# Mutating an antibody against a crossover junction endodeoxyribonuclease

An isoleucine on a strand of the target, a crossover junction endodeoxyribonuclease, offers a nonpolar surface to several side chains of the starting antibody Fv. Every structure and outcome here is a prediction model's presumably reasonable guess, and none is measured.

Target: MTAVLGIDPGCSGALVLVTEQGGYIDHLAMPTIKVGTKSRVNGAAVAAWVRQYGITHAYLEQVGAMPGQGTASMFTFGHAAGVAEGILQGLGIPYTLVTPQAWKKSAGLIGSDKDAARSRAIQLYPELRALDAKAKGQAIADALLIARFGIGVK

Starting antibody: VH: QVQLVQSGAEVKKPGSSVKVSCKASGYTSTLYFISWVRQAPGQGLEYLGYIVMNSGYTNYNDKFKGRVTITADKSTSTAYMELSSLRSEDTAVYYCARSSVSSDPGSLDVWGQGTMVTVSS VL: DVVMTQSPLSLPVTLGQPASISCRSSQSLLSKFGDTLLYWFQQRPGQSPRRLIYKASNLDSGVPDRFSGSGSGTDFTLKISRVEAEDVGVYYCMQGVQDPPTFGQGTKLEIK

A model of the two together, with the target as the first chain:
Amino acid sequence: MTAVLGIDPGCSGALVLVTEQGGYIDHLAMPTIKVGTKSRVNGAAVAAWVRQYGITHAYLEQVGAMPGQGTASMFTFGHAAGVAEGILQGLGIPYTLVTPQAWKKSAGLIGSDKDAARSRAIQLYPELRALDAKAKGQAIADALLIARFGIGVK
Amino acid sequence: QVQLVQSGAEVKKPGSSVKVSCKASGYTSTLYFISWVRQAPGQGLEYLGYIVMNSGYTNYNDKFKGRVTITADKSTSTAYMELSSLRSEDTAVYYCARSSVSSDPGSLDVWGQGTMVTVSS
Amino acid sequence: DVVMTQSPLSLPVTLGQPASISCRSSQSLLSKFGDTLLYWFQQRPGQSPRRLIYKASNLDSGVPDRFSGSGSGTDFTLKISRVEAEDVGVYYCMQGVQDPPTFGQGTKLEIK
Repeated sequence: MTAVLGIDPGCSGALVLVTEQGGYIDHLAMPTIKVGTKSRVNGAAVAAWVRQYGITHAYLEQVGAMPGQGTASMFTFGHAAGVAEGILQGLGIPYTLVTPQAWKKSAGLIGSDKDAARSRAIQLYPELRALDAKAKGQAIADALLIARFGIGVK
Repeated sequence: QVQLVQSGAEVKKPGSSVKVSCKASGYTSTLYFISWVRQAPGQGLEYLGYIVMNSGYTNYNDKFKGRVTITADKSTSTAYMELSSLRSEDTAVYYCARSSVSSDPGSLDVWGQGTMVTVSS
Repeated sequence: DVVMTQSPLSLPVTLGQPASISCRSSQSLLSKFGDTLLYWFQQRPGQSPRRLIYKASNLDSGVPDRFSGSGSGTDFTLKISRVEAEDVGVYYCMQGVQDPPTFGQGTKLEIK
């Protein structure tokens, strides 16, 4: 059995580790560090956590400019995704970019409210108490569903 | 080095349950799986299921139809396998085996010594 | 379930001679990530199984180099270049590509 990483990038995101069959192994709420007055993804903390595992493949949510998104918001999210991608490259971990539309469509969540992914993840992982927190649980749920889409399990 | 030490042999009556323990020693992380595999006398190996020690997530072979329950106690690094509604054909040696997540590509790289379970009237 | 079929089921071998054990799967053992999830185990009389080979061809630490694994897709072979007395036992292949993992029937290697 092998370990697969799902990543919801951004300072409010998460990393999740599952088996090829979708079994939950571990998670990390996105660690942050202050750079001046702004929070950024703490790449050193991410790399240290990721390095503990023999990761076969990672699935990283693809980010891009969205209509109506402010320039500062796009830069911050792009930087966070870039840190995650750079860590995967630096550690030699194979990865695939996954669009939000693709994994949400696969999970039947297109047009659903923001909490639908968390509700689905709770059904799939009822023992995972971290999902009970609405904000942090949402990020973990998104990362779980990104990984499940990548490995092809429902 | 990691060692898996199992509980002792058991003799059971049909219809009862058995619970076998598997204690991991020499391992400093909970980032591994414990699988359960059985071997009837003179026969081959049959996979029952696994538990992820860190999370308690389990996956079972459908053949056993809910008769198997695998649990873990992280504080003692011990996994348990309980088989209920025992039949004479459940007479076997029951093994636990480890799969590492941290560095190892393989499944079942460390095995316990086995636990003989005899089901007889 | 993936069916694993071993041949032969009984393998008498003269000491010092080569031995070859075949394992065939009902479907490809190539994972979507490019690994071939085929494993070989040795069970000596009265002992627990011991992993010999992982991912079709990689020899585990402490396993003598007279053992080797080869194959891809659905057809795999375990070879022993020169059989020794300590090699007596039953050899199993196992697939890890689909849950549940499944084993071949076993090949009993005997000296004679």

Antibody residues are marked heavy or light, and all others belong to the target. Numbering runs sequentially along each chain. Each mutant is made from and compared with the reference, the best design so far.

## Heavy chain: L to Y at position 31, V to E at position 101

Heavy L31 rests against Y53, while heavy V101 touches I25 and Y53 and shares a backbone hydrogen bond with G54. How would you describe the impact of these mutations on binding?

Prediction: Negative, most likely. The mutant cannot be placed confidently on the target. A charge beside nonpolar I25 may be costly, but neither mutation is tested alone.

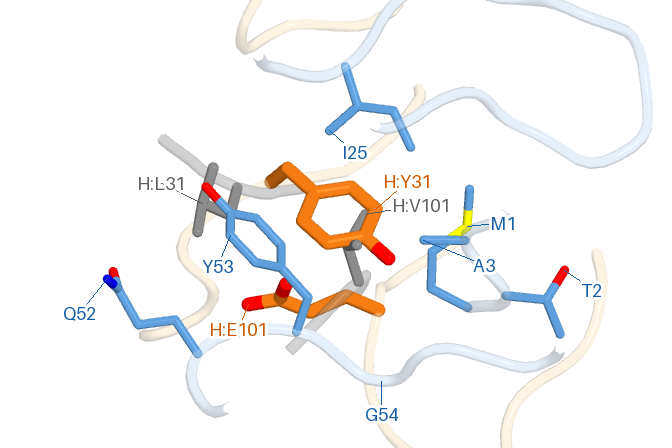
Heavy L to Y at position 31 and V to E at position 101 near I25 and Y53, with old side chains gray, new ones orange and target residues blue. Each close-up shows one of several predicted models, with close polar atoms joined by dashes; some don't hold up in repeat predictions, and the text doesn't count them.

## Heavy chain: S to D at position 107

Heavy S107, in CDR-H3, hydrogen-bonds to the backbone of M1. Good or bad for binding: aspartate here?

Prediction: Bad. No reliable complex emerges. Serine may act as a hydrogen-bond donor, a role that a charged aspartate side chain cannot fill.

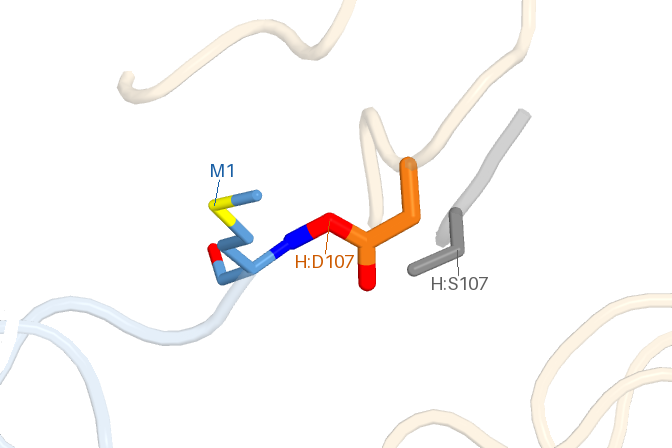
Heavy S to D at position 107, beside M1.

## Heavy V to I at position 101, light D to H at position 35

Heavy V101, in CDR-H3, lies against I25 and Y53, while light D35, in CDR-L1, has no stable contact. True or false: this mutant would outperform the reference in binding.

Prediction: True, by a wide margin, and it becomes the reference. Heavy I101 keeps valine's contacts, and light H35 grazes T2 and T56. The larger side chain may fill the nonpolar patch better, or removing a negative charge may help.

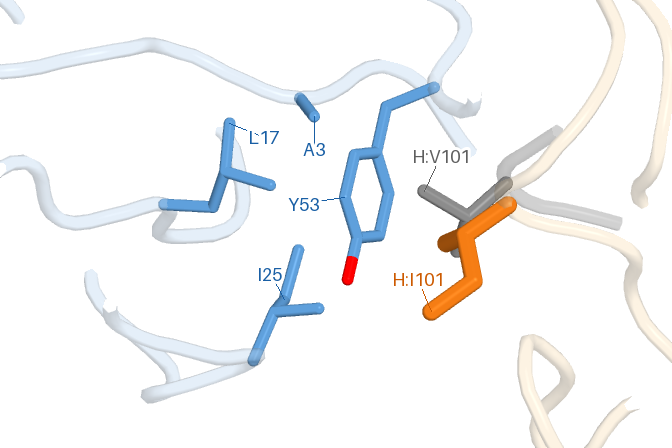
Heavy V to I at position 101, among A3, L17, I25 and Y53.

## Light chain: D to S at position 99

Light D99, in CDR-L3, sits against Q21. How would binding shift with serine here?

Prediction: It would probably strengthen, and the mutation is kept. Light S99 only brushes Q21, so the benefit may come from shedding a charge that has no positive partner on the target.

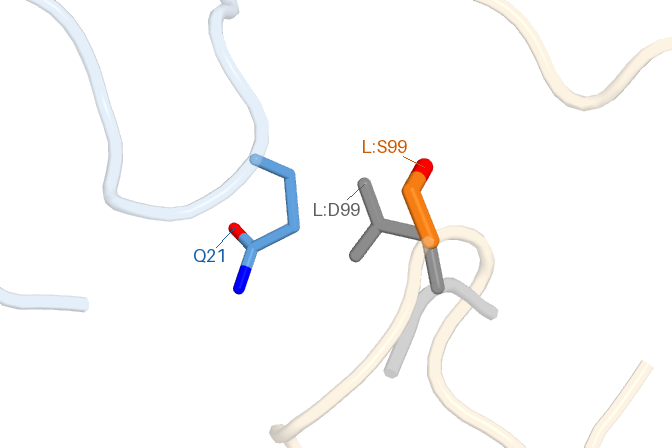
Light D to S at position 99, beside Q21.

## Heavy S to D at position 55, light G to A at position 96

Heavy S55 hydrogen-bonds to the backbone of I25, and the backbone of light G96 bonds to Q21. What impact would this pair have on binding?

Prediction: Strongly negative, most likely. No dependable pose is found. Aspartate may suit the target's backbone poorly, or alanine's methyl group may crowd CDR-L3.

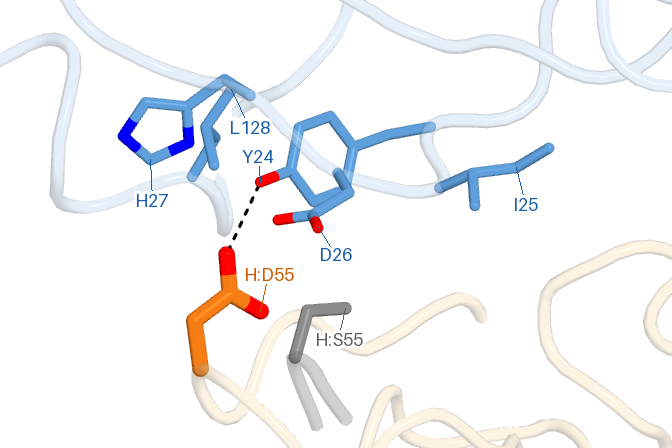
Heavy S to D at position 55, near Y24, I25 and D26.

## Heavy chain: N to K at position 54, I to L at position 101

Heavy N54, in CDR-H2, hydrogen-bonds to D26 and Y53, while heavy I101 touches I25 and Y53. Is this pair of mutations good or bad for binding?

Prediction: Good, and both are carried forward. Heavy K54 forms a salt bridge with D26 and retains the Y53 bond. Heavy L101 covers I25 and Y53 and makes a backbone hydrogen bond with G54. Charge pairing is a plausible cause, though leucine's shape may contribute.

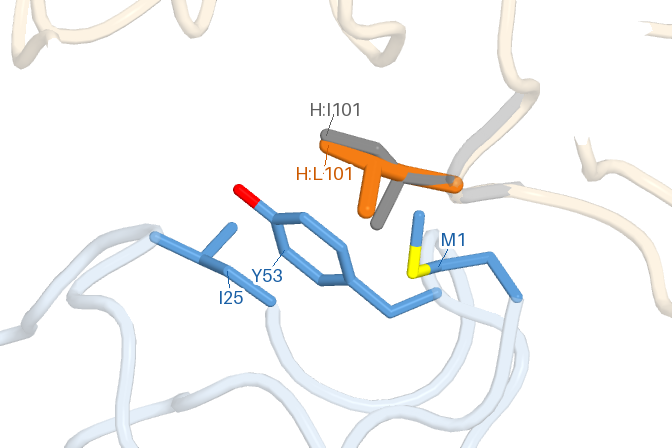
Heavy I to L at position 101, with M1, I25 and Y53.

## Light chain: K to G at position 32, G to S at position 96

Light K32 leans on I151, and the backbone of light G96 bonds to Q21. True or false: this mutant would bind better than the reference.

Prediction: False, it would underperform. Light G32 loses I151, and light S96 hardly reaches Q21. Light H35 gains a bond to E20, but heavy-chain contacts with M1 and G54 disappear. Both mutants replacing light G96 fare poorly, suggesting that glycine suits this loop, although neither isolates it.

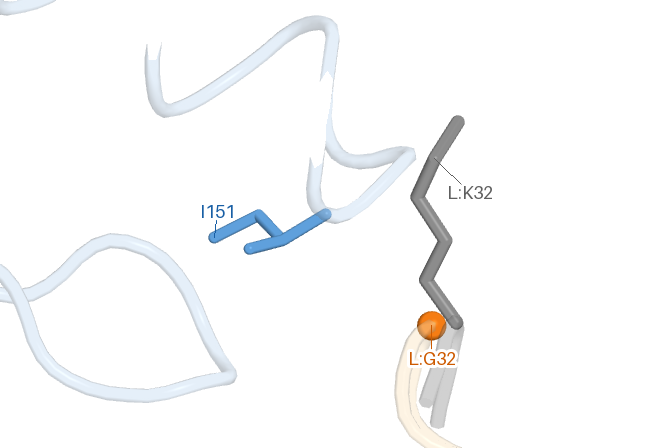
Light K to G at position 32 near I151, with the old antibody overlaid on the new pose.

## Heavy chain: Y to F at position 57

Heavy Y57, in CDR-H2, spans Y24, Y125, E127 and L128. How would binding shift without its hydroxyl?

Prediction: It would likely weaken. Heavy F57 touches G23, Y24 and Y125 but leaves E127 and L128, and hydrogen bonds to Y53, E20 and Q21 vanish elsewhere. The ring seems to settle differently, perhaps disturbing the wider interface.

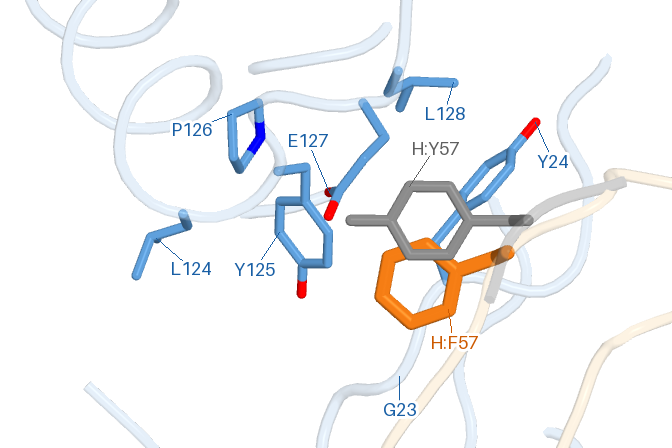
Heavy Y to F at position 57, among Y24, Y125, E127 and L128.

## Heavy F to Y at position 33, light S to D at position 99

Heavy F33, in CDR-H1, contacts M1, T19 and I25, while light S99 skims Q21. How would you describe the effect of these mutations on binding?

Prediction: Negative, most likely. Heavy Y33 keeps only M1, light D99 rests on Q21 again, and heavy K54 loses its Y53 bond. A hydroxyl may fit this largely nonpolar spot badly, but undoing the earlier light-chain gain could also explain the decline.

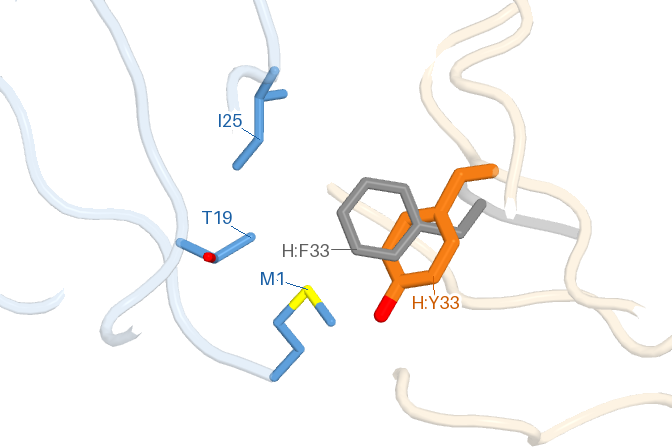
Heavy F to Y at position 33, with M1, T19 and I25.

## Heavy chain: Y to R at position 57, S to R at position 102

Heavy Y57 lies across Y24, Y125, E127 and L128, while heavy S102 grazes Q52, Y53 and G54. Good or bad for binding: two arginines?

Prediction: Very bad. Heavy R57 gains a salt bridge with E127 and a bond to the L124 backbone, and keeps Y125, but gives up Y24 and L128. Heavy R102 remains peripheral, and bonds to Y53, I25 and E20 are lost elsewhere. The new charge pair apparently cannot offset the combined disruption.

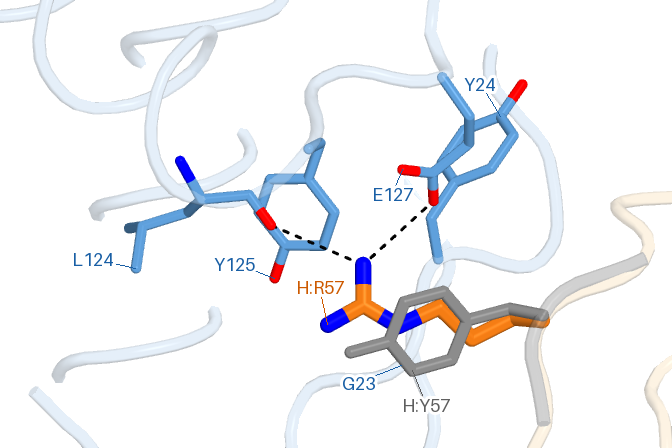
Heavy Y to R at position 57 near L124, Y125 and E127, with the old antibody overlaid on the new pose.

## Light chain: S to R at position 31

Light S31, in CDR-L1, hydrogen-bonds to E20. True or false: the arginine mutant would outperform the reference in binding.

Prediction: False, it would fall far short. Light R31 finds no lasting partner, the antibody shifts, and heavy-chain contacts with I25, D26 and Y53 are lost. Arginine is probably too long to replace serine here, despite complementing the charge of E20.

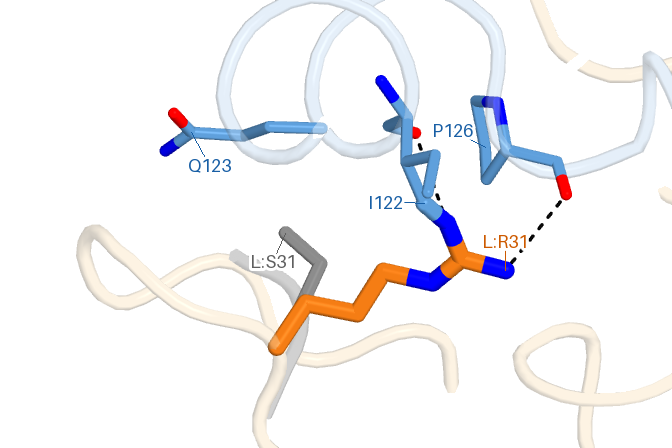
Light S to R at position 31 with I122, Q123 and P126, the old antibody overlaid on the new pose.

## Heavy chain: L to Y at position 31, S to L at position 99

Heavy L31 rests on Q52 and Y53, while heavy S99 has no consistent target contact. How would binding shift with these larger residues?

Prediction: It would likely weaken. Heavy Y31 keeps both contacts and adds a hydrogen bond to Q52, while heavy L99 gains none. Bonds from heavy K54 to Y53 and heavy S107 to M1 disappear, so bulk at either position may displace neighbouring loops.

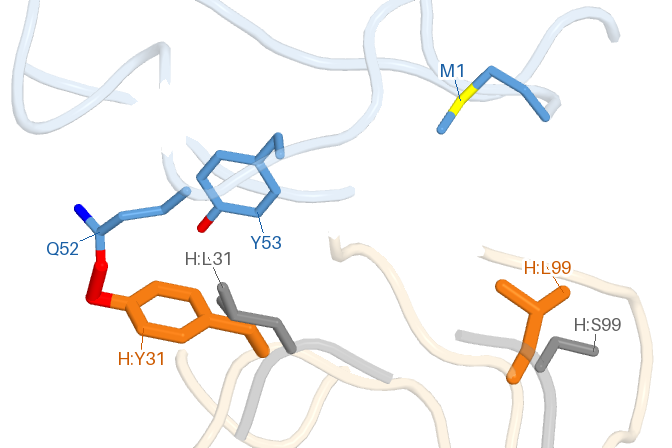
Heavy L to Y at position 31 and S to L at position 99, with M1, Q52 and Y53.

## Heavy chain: S to L at position 102

Heavy S102 only just reaches Q52, Y53 and G54. What impact would leucine have on binding?

Prediction: Negative, most likely. Heavy L102 merely brushes Y53 and G54, and light V97 loses its backbone bond to Q21. The local contacts offer no clear explanation.

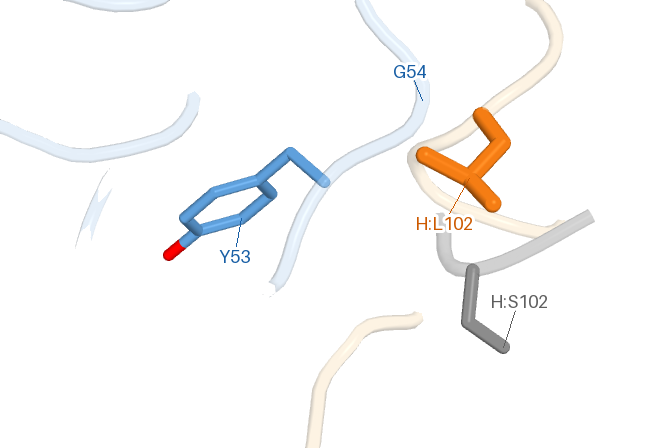
Heavy S to L at position 102 near Y53 and G54, with the old antibody overlaid on the new pose.

## Heavy chain: Y to L at position 57

Heavy Y57 contacts Y24, Y125, E127 and L128. Good or bad for binding: trading its ring for leucine?

Prediction: Neither good nor bad, so the reference stays. Heavy L57 retains Y24, E127 and L128. Elsewhere, bonds to Y53 and I25 go and one to G54 appears. Unlike phenylalanine and arginine, leucine touches both Y24 and L128, suggesting that this span matters more than aromaticity.

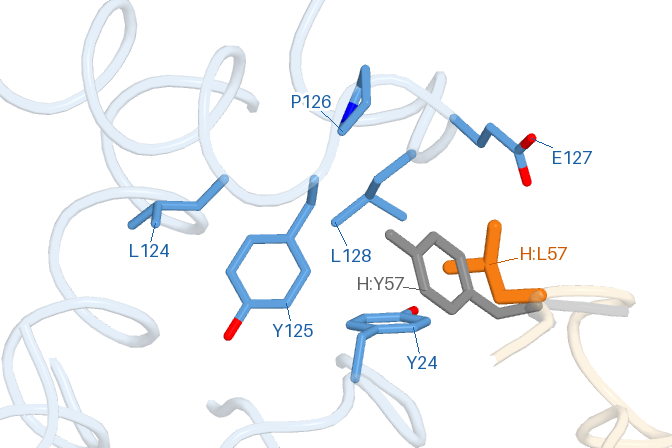
Heavy Y to L at position 57, among Y24, Y125, E127 and L128.

## Heavy K to N at position 54, light K to G at position 32

Heavy K54 pairs with D26 and bonds to Y53, while light K32 lies against I151. True or false: replacing both lysines would improve binding.

Prediction: False, the mutant would underperform. Heavy N54 scarcely meets D26 and Y53, while light G32 forms a backbone bond with I151. Other hydrogen bonds appear, but heavy F33 loses M1 and I25, and heavy S107 loses its M1 bond. The missing salt bridge probably contributes, though its effect is not isolated.

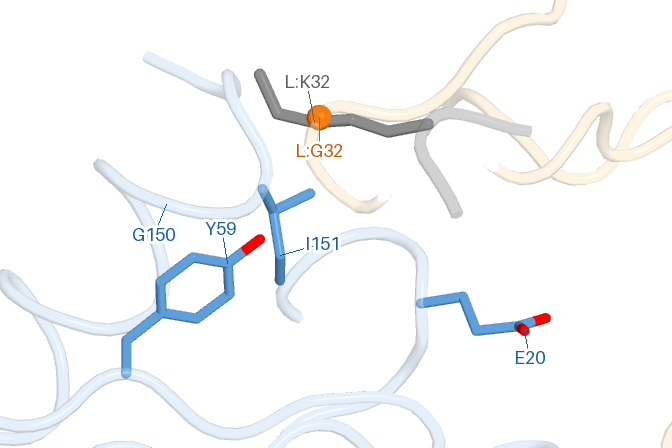
Light K to G at position 32, near G150 and I151.

## Which mutations does the best design carry?

It has heavy N to K at position 54, heavy V to L at position 101, light D to H at position 35 and light D to S at position 99. It is predicted to bind far better than the start, with a confidently modelled interface.

Final antibody: VH: QVQLVQSGAEVKKPGSSVKVSCKASGYTSTLYFISWVRQAPGQGLEYLGYIVMKSGYTNYNDKFKGRVTITADKSTSTAYMELSSLRSEDTAVYYCARSSLSSDPGSLDVWGQGTMVTVSS VL: DVVMTQSPLSLPVTLGQPASISCRSSQSLLSKFGHTLLYWFQQRPGQSPRRLIYKASNLDSGVPDRFSGSGSGTDFTLKISRVEAEDVGVYYCMQGVQSPPTFGQGTKLEIK

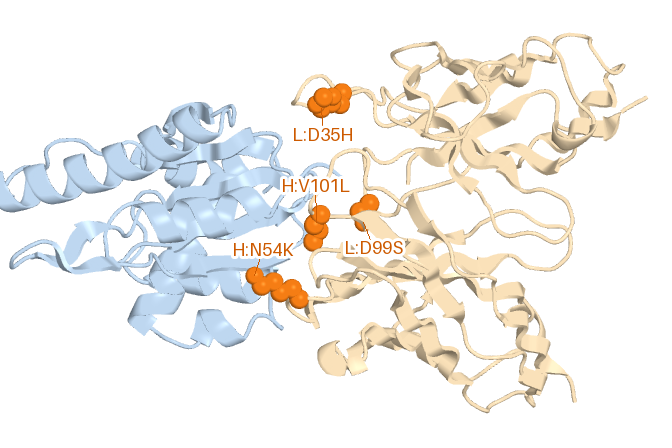
The final complex, with the target pale blue, the antibody pale orange and side chains that differ from the start as orange spheres.

## What does this target want from a binder?

The predictions favor nonpolar side chains around I25 and Y53, supplied by heavy L31, F33, V52 and L101, with positive heavy K54 beside D26. Heavy position 57 does best with tyrosine or leucine spanning Y24 and L128. Light F33, never varied, covers a second patch that includes V4, Y59 and I151.

Small residues are favored at the close polar contacts: heavy S55 and S107 against the target's backbone, light S31 at E20, and light G96 and S99 near Q21.

The predictions discourage aspartate at heavy 107 or light 99, arginine at light 31, phenylalanine at heavy 57 and bulk at heavy 102. Acidic residues at heavy 55 and 101 are also suspect, though seen only in paired mutations. A new hydrogen bond or salt bridge tends not to pay when established contacts are lost along the way.